Editing a minibinder against a MutS connector domain protein

The target is a DNA mismatch repair protein MutS connector domain-containing protein from Mesangiospermae.

Target sequence: MEDDGGERSSFVVGLIENRAKEVGMAAFDLRSASLHLSQYIETSSSYQNTNTLLRFYDPCVIIVPPNKLAADGMVGVSELVDRCYSTVRKVVFARGCFDDTKGAVLIQNLAAEEPLALGLDTYYKQHYLSLAAAAATIKWIEAEKGVIVTNHSLTVCVFFHTVLSYLLR

Starting binder: GLSRREEAERKQEQAEELIERLEEKYGVDFEEDYSVLVNPGADPEKYAVFIKAEKELFRELKKIMQ

Predicted complex (target, then binder):
Amino acid sequence: MEDDGGERSSFVVGLIENRAKEVGMAAFDLRSASLHLSQYIETSSSYQNTNTLLRFYDPCVIIVPPNKLAADGMVGVSELVDRCYSTVRKVVFARGCFDDTKGAVLIQNLAAEEPLALGLDTYYKQHYLSLAAAAATIKWIEAEKGVIVTNHSLTVCVFFHTVLSYLLR
Amino acid sequence: GLSRREEAERKQEQAEELIERLEEKYGVDFEEDYSVLVNPGADPEKYAVFIKAEKELFRELKKIMQ
Repeated sequence: MEDDGGERSSFVVGLIENRAKEVGMAAFDLRSASLHLSQYIETSSSYQNTNTLLRFYDPCVIIVPPNKLAADGMVGVSELVDRCYSTVRKVVFARGCFDDTKGAVLIQNLAAEEPLALGLDTYYKQHYLSLAAAAATIKWIEAEKGVIVTNHSLTVCVFFHTVLSYLLR
Repeated sequence: GLSRREEAERKQEQAEELIERLEEKYGVDFEEDYSVLVNPGADPEKYAVFIKAEKELFRELKKIMQ
């Protein structure tokens, strides 16, 4: 854990991927109690989009499931963190902690805005990896920091509706 | 106030203008010069300039997104 005397990011980021070259990310800002959700396709085996978002969020903690090969030719997000983010605290949660159904319920309960206003009701099954990442990330935060978000107080930003989508290839 | 759609469009225009301004300021093309991140050692000076420009871009984008 980095000290709090220098400029350090307060983001905790959860990542999970599937065999279709998709990655889901949940970035939780501990300072503002805000949650950024994104799901995107990796068009190359180098995790270019994941790396761009990780440079943007600059997390203090990265949470991943146990390493298993995702798509052919990809090393997996757990190995990516070991290779490219070795100075950042890595947390490995069981794949069962990455539960998109629980993620959806958590967001419904915690978010200041209704899921319909966030656009989650129509496309949540197509963006299930970001919800799975959210479930694991929030679970870790609650276990480590206690309850830090009251119901209906969490700011939720959905990446596929934000300017950050311009950064991805 | 603005509707959610109008606010998103305004933020997107702000981001596009920011990108253009930073590309001119640093002499980079965020889309075409991205390849320097794949192999930083091939052109260390271009890499350093790109990283500096990207860091400013991200700082300003965070302000736009709040």

All structures and binding changes here were computed by structure prediction, and none was measured.

The first design changed the binder's Arg4 to Trp, Ala15 to Leu and Phe58 to Ile, for a large predicted loss against the starting baseline. Arg4 had formed a salt bridge with the target's Glu113, Ala15 had rested on its Val163, and Phe58 had lain against its Arg55, Phe56 and Leu167. The variant could not be placed reliably, leaving the cause unresolved.

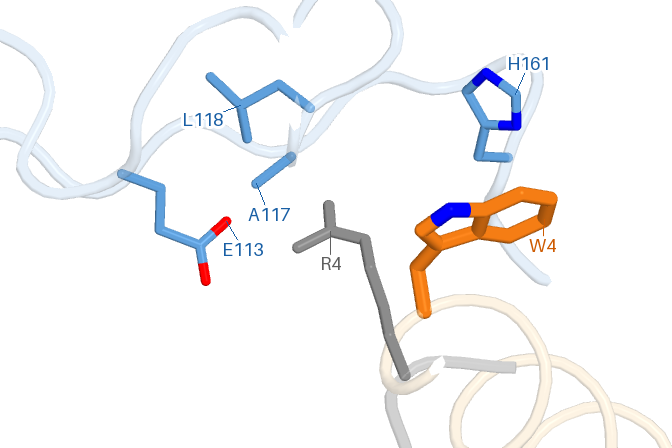
Arg4 to Trp on the earlier pose, with the old side chain gray, the new one orange, and target Glu113, Ala117 and Leu118 blue. These views use one predicted model apiece and draw its polar contacts as dashes; the text goes by what most predictions agree on, which may be fewer bonds.

Arg4 to Lys, Ala15 to Glu and Phe58 to Ile were together predicted to be strongly deleterious. Again, no dependable complex emerged. Lysine kept the positive charge, but glutamate may have been a poor neighbor for the target's nonpolar Val163, and isoleucine lacked the flat ring that had met its Phe56.

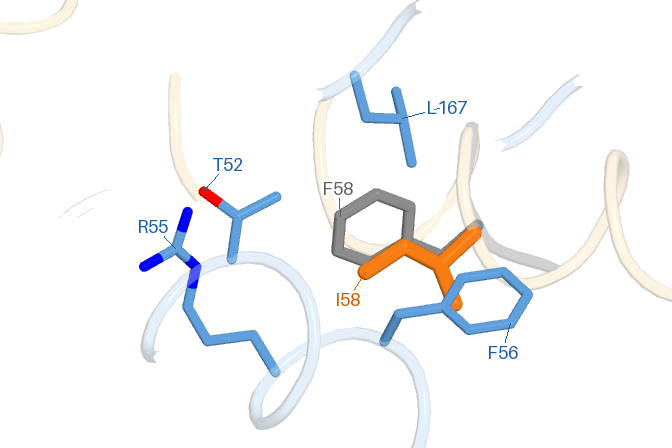
Phe58 to Ile on the earlier pose, near target Arg55, Phe56 and Leu167.

Changing Glu16 to Arg, Glu31 to Asp and Leu61 to Lys brought a large predicted loss. The glutamates had touched the target's Tyr166 and Arg169, respectively, while Leu61 had nestled among its Phe56, Val163 and Leu167. Burying lysine in that greasy patch could be costly, though the binding mode was too uncertain to tell.

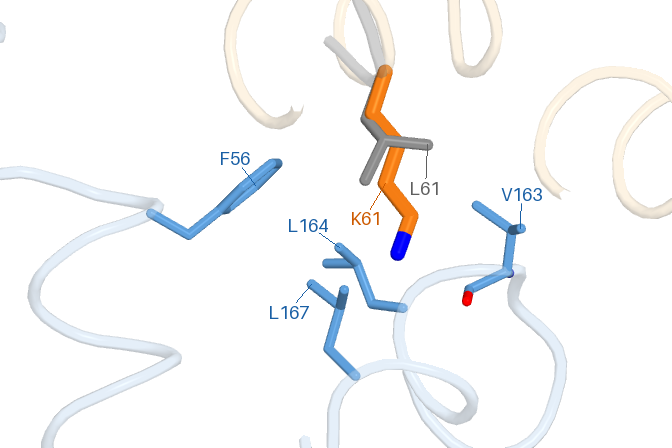
Leu61 to Lys on the earlier pose, near target Phe56, Val163 and Leu167.

Arg4 to Tyr, Gln14 to Arg and Tyr34 to Arg gave a large predicted gain and became the baseline. Tyr4 gave up the salt bridge but lay against the target's Ala117, Leu118 and Phe159, and hydrogen bonded to the backbone of its Val156 and Val158. A ring tipped with a hydroxyl plausibly suited this mix of nonpolar surface and exposed backbone.

Arg34 kept contact with the target's Gln48 and Thr52 and added a hydrogen bond to its Asn49. Position 14 had no lasting contact either way. The binder's Gln12 also switched from the target's Tyr166 to the backbone of Thr162 and Val163, so no single edit could claim the gain.

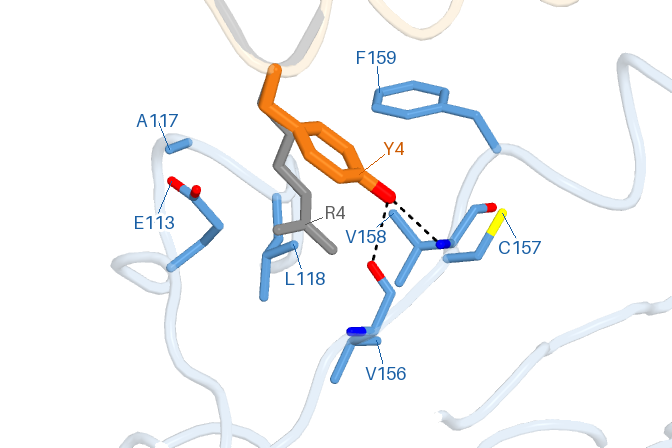
Arg4 to Tyr, with the old binder laid onto the new pose, near target Leu118, Val156, Val158 and Phe159.

Gln12 to Asn, Asp29 to Thr and Val38 to Glu were predicted to be beneficial, and this design became the baseline. Val38 had only grazed the target's Gln48, whereas Glu38 hydrogen bonded to both Gln48 and Ser46, suggesting that a longer, polar side chain suited that spot. The shorter Asn12 lost its predecessor's backbone hydrogen bonds but stayed against the target's Val163. Position 29 remained off the interface.

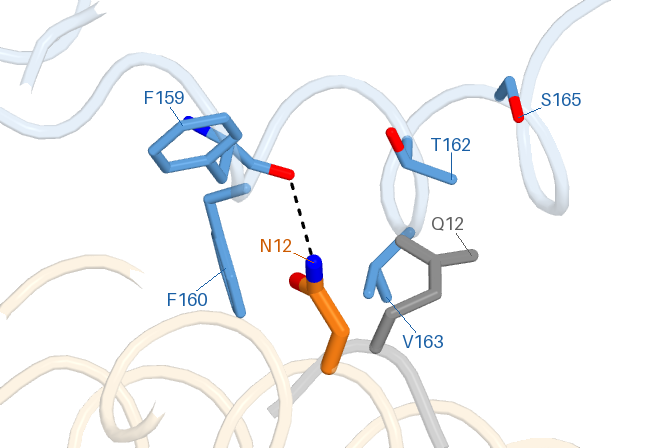
Gln12 to Asn, near target Phe159, Thr162 and Val163.

A large predicted loss followed Arg5 to Glu, Ala15 to Glu and Arg34 to Gln. Arg5 had hydrogen bonded to the backbone of the target's Leu116 and Ala117, and glutamate cannot donate such bonds. The edits also put a charge beside the target's Val163 and shortened the side chain serving its Gln48, Asn49 and Thr52. With no trustworthy pose, these remained only possible causes.

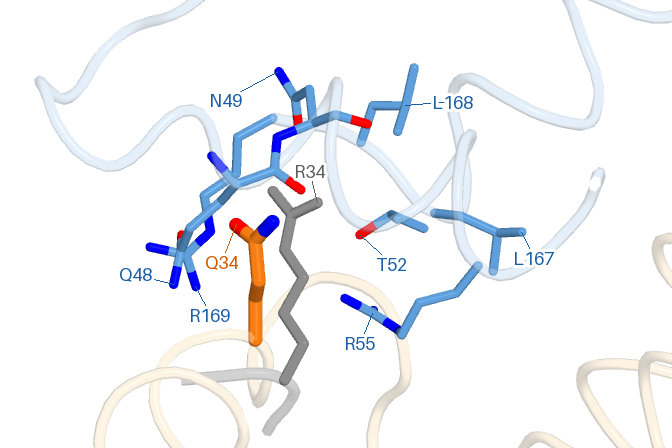
Arg34 to Gln on the earlier pose, near target Gln48, Asn49 and Thr52.

Asn12 to Leu, Ile19 to His and Glu32 to Lys were predicted to be strongly deleterious. Leu12 met the target's Tyr166 instead of Val163, His19 kept Tyr166 but lost Leu167, and Lys32 lost a faint contact with Arg169. The binder shifted, and its Tyr4 lost its backbone hydrogen bonds. Histidine may have been too polar to replace isoleucine against the target's Leu167.

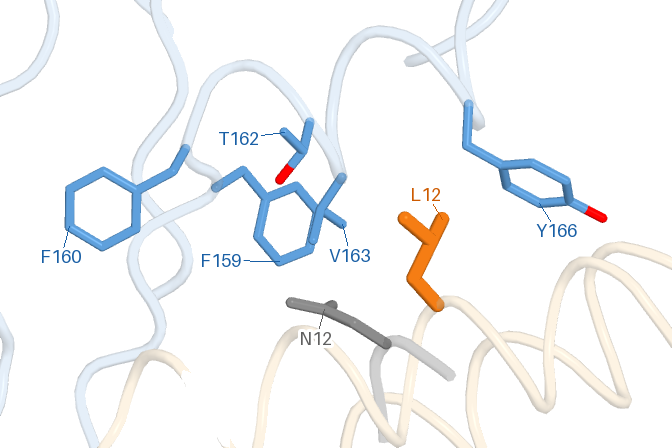
Asn12 to Leu, near target Thr162, Val163 and Tyr166.

With Ile19 to Val, Arg34 to Leu and Phe58 to Leu, the predicted loss was large. No reliable arrangement was found. Smaller side chains at 19 and 58 may have covered less of the target's Leu167 and Phe56, and leucine could not reproduce the hydrogen bonds from Arg34 to the target's Asn49 and Thr52.

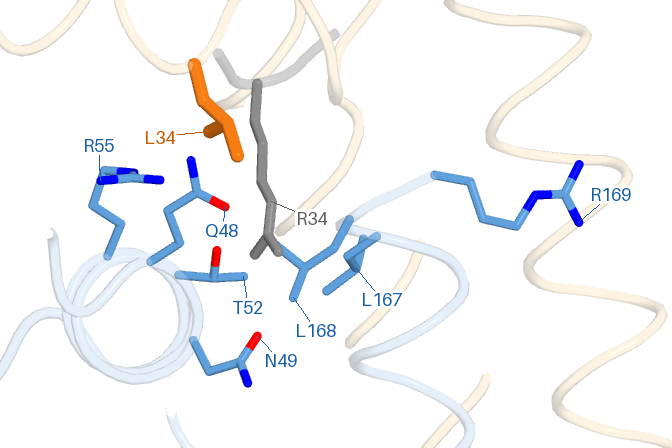
Arg34 to Leu, near target Gln48, Asn49 and Thr52.

Arg5 to Asp, Glu16 to Leu and Phe30 to Trp produced a large predicted loss. Asp5 no longer held the target's backbone at Leu116 and Ala117, and Leu16 only brushed its Tyr166. The bulkier Trp30 lay on Tyr166 rather than Leu167, and the binder's Ile19 and Glu31 lost Leu167 as well. Uncovering that leucine may have contributed.

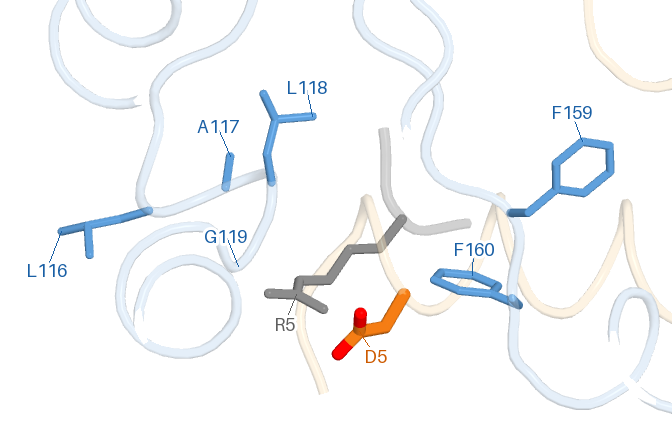
Arg5 to Asp, near target Leu116, Ala117 and Leu118.

The design with Tyr4 to Leu, Arg5 to His and Phe58 to Tyr was predicted to be strongly deleterious. Leu4 touched just the target's Ala117, without tyrosine's hydrogen bonds, and His5 had no steady partner. Tyr58 still lay against the target's Arg55 and Phe56, so the shift in the binder's position more likely reflected a loosened grip at the start of its first helix.

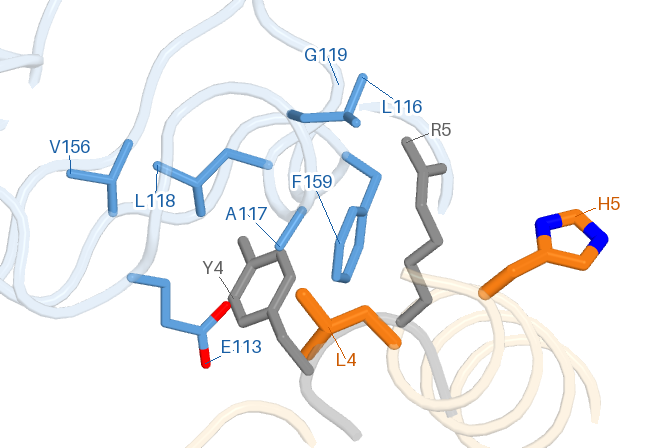
Tyr4 to Leu and Arg5 to His, near target Glu113, Leu116, Ala117 and Val156.

Arg5 to Gln, Arg34 to Phe and Met65 to Leu led to a large predicted loss. Gln5 did not maintain arginine's backbone bonds, and Phe34 touched the target's Gln48 without hydrogen bonding. Leu65 kept the target's His36 and Phe56 but traded Phe160 for Val163 and Leu164. The binder moved, and a new salt bridge from its Asp33 to the target's Arg55 apparently could not compensate.

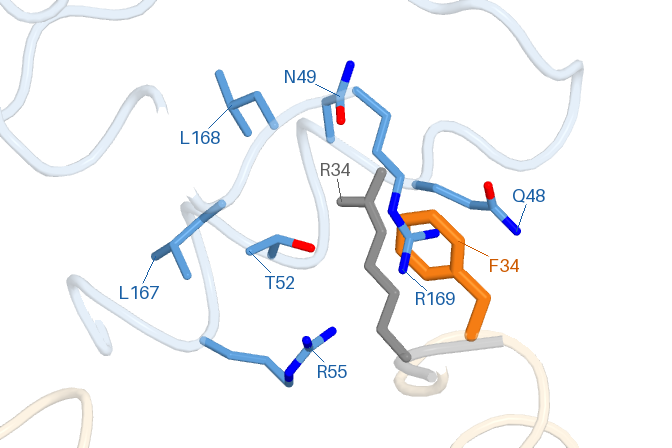
Arg34 to Phe, near target Gln48, Asn49 and Thr52.

Tyr4 to Asn, Ala15 to Arg and Ile64 to Val also came with a large predicted loss. Asn4 had no lasting target contact, suggesting that polarity without tyrosine's reach was insufficient. Arg15 still touched the target's Val163, but the binder shifted, perhaps to accommodate it, and its Arg34 left the target's Gln48. Position 64 stayed clear of the target.

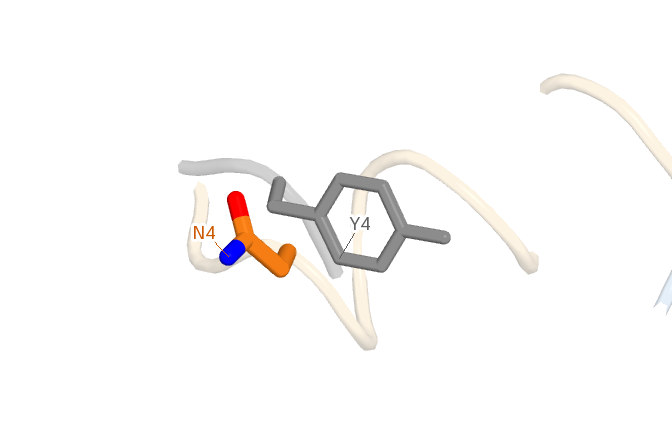
Tyr4 to Asn, with the old binder laid onto the new pose and no target residue close enough to draw.

Asn12 to Leu, Arg34 to Gln and Ser35 to Asp were predicted to be neutral, and the baseline was kept. Leu12 spread across the target's Phe159, Thr162 and Val163. Gln34 retained the bond to its Thr52 and added one to the backbone of Leu167. Asp35 hydrogen bonded to the target's Gln48 and paired with its Arg169, while the binder's Glu31 lost that salt bridge, so the changes may have balanced out. Leu12 and Gln34 had each appeared in a large predicted loss, but were evidently tolerable in this combination.

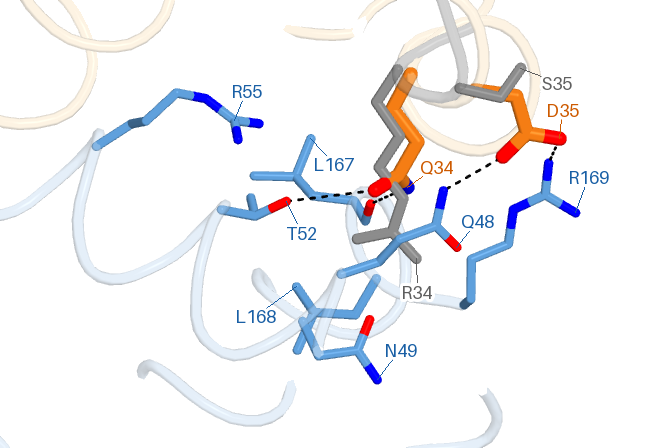
Arg34 to Gln and Ser35 to Asp, near target Gln48, Thr52, Leu167 and Arg169.

Ile19 to Gln, Glu32 to Lys and Glu54 to Ile were predicted to be strongly deleterious. The complex could not be modelled with confidence. Chemically, the edits put a polar group by the target's Tyr166 and Leu167, placed a positive charge near its Arg169, and removed the acid that had paired with its Arg55.

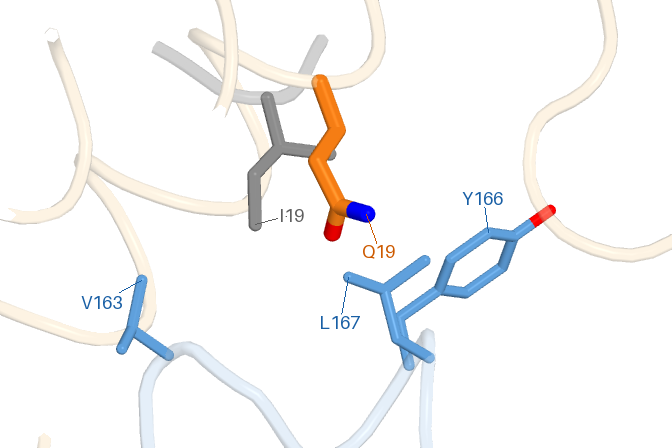
Ile19 to Gln, near target Val163, Tyr166 and Leu167.

The predicted loss from Tyr4 to Leu, Leu37 to Asp and Met65 to Asn was large. Leu4 kept the target's Leu118 but made no backbone hydrogen bonds. Asn65 retained the target's Phe160 while losing His36 and Phe56, probably being too short and polar to span them. Asp37 replaced a packing contact on the target's Arg55 with a salt bridge, which did not rescue the design.

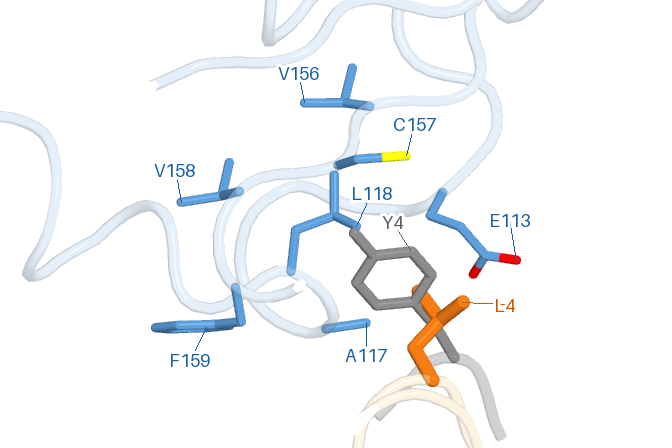
Tyr4 to Leu, near target Leu118, Val156 and Val158.

Ala8 to Glu, Glu16 to Leu and Phe58 to Met were predicted to be deleterious. Ala8 had sat against the target's Phe159, whereas the larger, charged Glu8 merely skimmed its Cys157. Leu16 preserved the contact with the target's Tyr166, and Met58 kept Phe56 but lost Arg55. Poorer packing at 8 or 58 could explain the result, as could the loss of the bond between the binder's Tyr4 and the target's Val158.

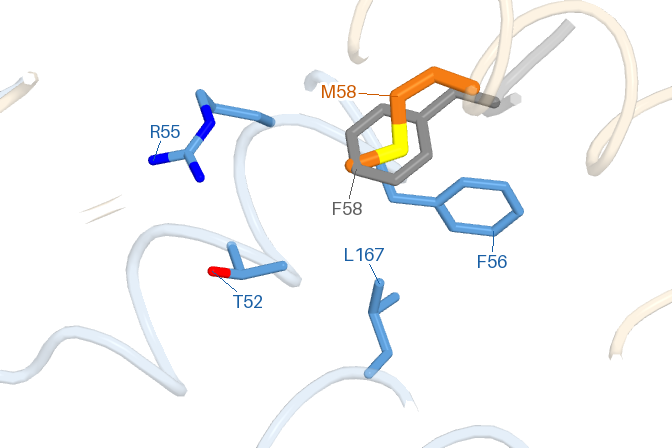
Phe58 to Met, near target Arg55, Phe56 and Leu167.

Tyr4 to Val, Arg5 to Met and Glu32 to Tyr gave a predicted loss. Val4 touched only the target's Ala117, Met5 had no steady contact, and Tyr32, like glutamate, hardly reached its Arg169. The missing backbone hydrogen bonds were the likely cost, although the contacts did not explain why this loss was milder than others involving positions 4 and 5.

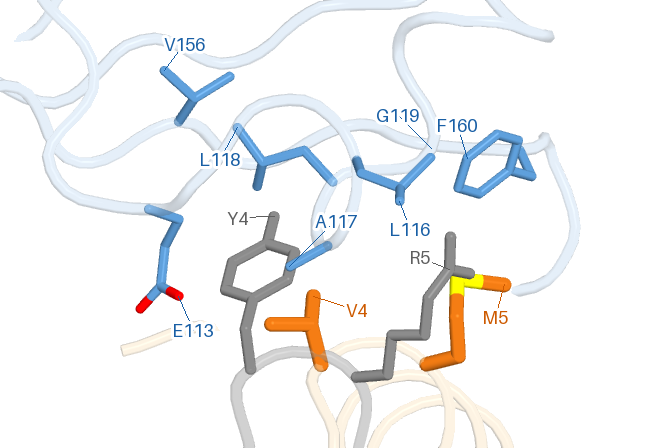
Tyr4 to Val and Arg5 to Met, near target Glu113, Leu116, Ala117 and Val156.

The best design overall was the fifth, with a confidently modelled interface and a large predicted gain over the start. It carried Arg4 to Tyr, Gln12 to Asn, Gln14 to Arg, Asp29 to Thr, Tyr34 to Arg and Val38 to Glu.

Final binder: GLSYREEAERKNERAEELIERLEEKYGVTFEEDRSVLENPGADPEKYAVFIKAEKELFRELKKIMQ

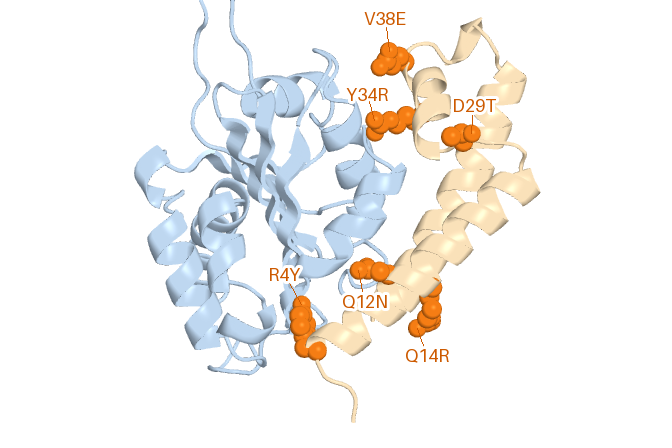
The whole final complex, with the target pale blue, the binder pale orange and the changed side chains as orange spheres.

Because edits always came in groups, the preferences at individual positions remained inferences. The predictions favored long side chains that could hydrogen bond to exposed target backbone: binder Tyr4 at the target's Val156 and Val158, and binder Arg5 at its Leu116 and Ala117. Every design that replaced either had a predicted loss.

They also favored nonpolar cover for the target's Phe56, Phe159, Phe160, Val163 and Leu167. On the binder, that meant small alanines at 8 and 15, and larger hydrophobic residues at Ile19, Phe30, Phe58, Leu61 and Met65. Around this patch, they favored polar binder residues: Arg34 and Glu38 for the target's Ser46, Gln48, Asn49 and Thr52, with Glu31 and Glu54 facing its Arg169 and Arg55. Glutamine could serve at 34 when accompanied by Leu12 and Asp35.

The predictions argued against charged or polar groups in the nonpolar patch, extra bulk at binder positions 8 and 15, smaller side chains at 58, and purely hydrophobic residues at 34.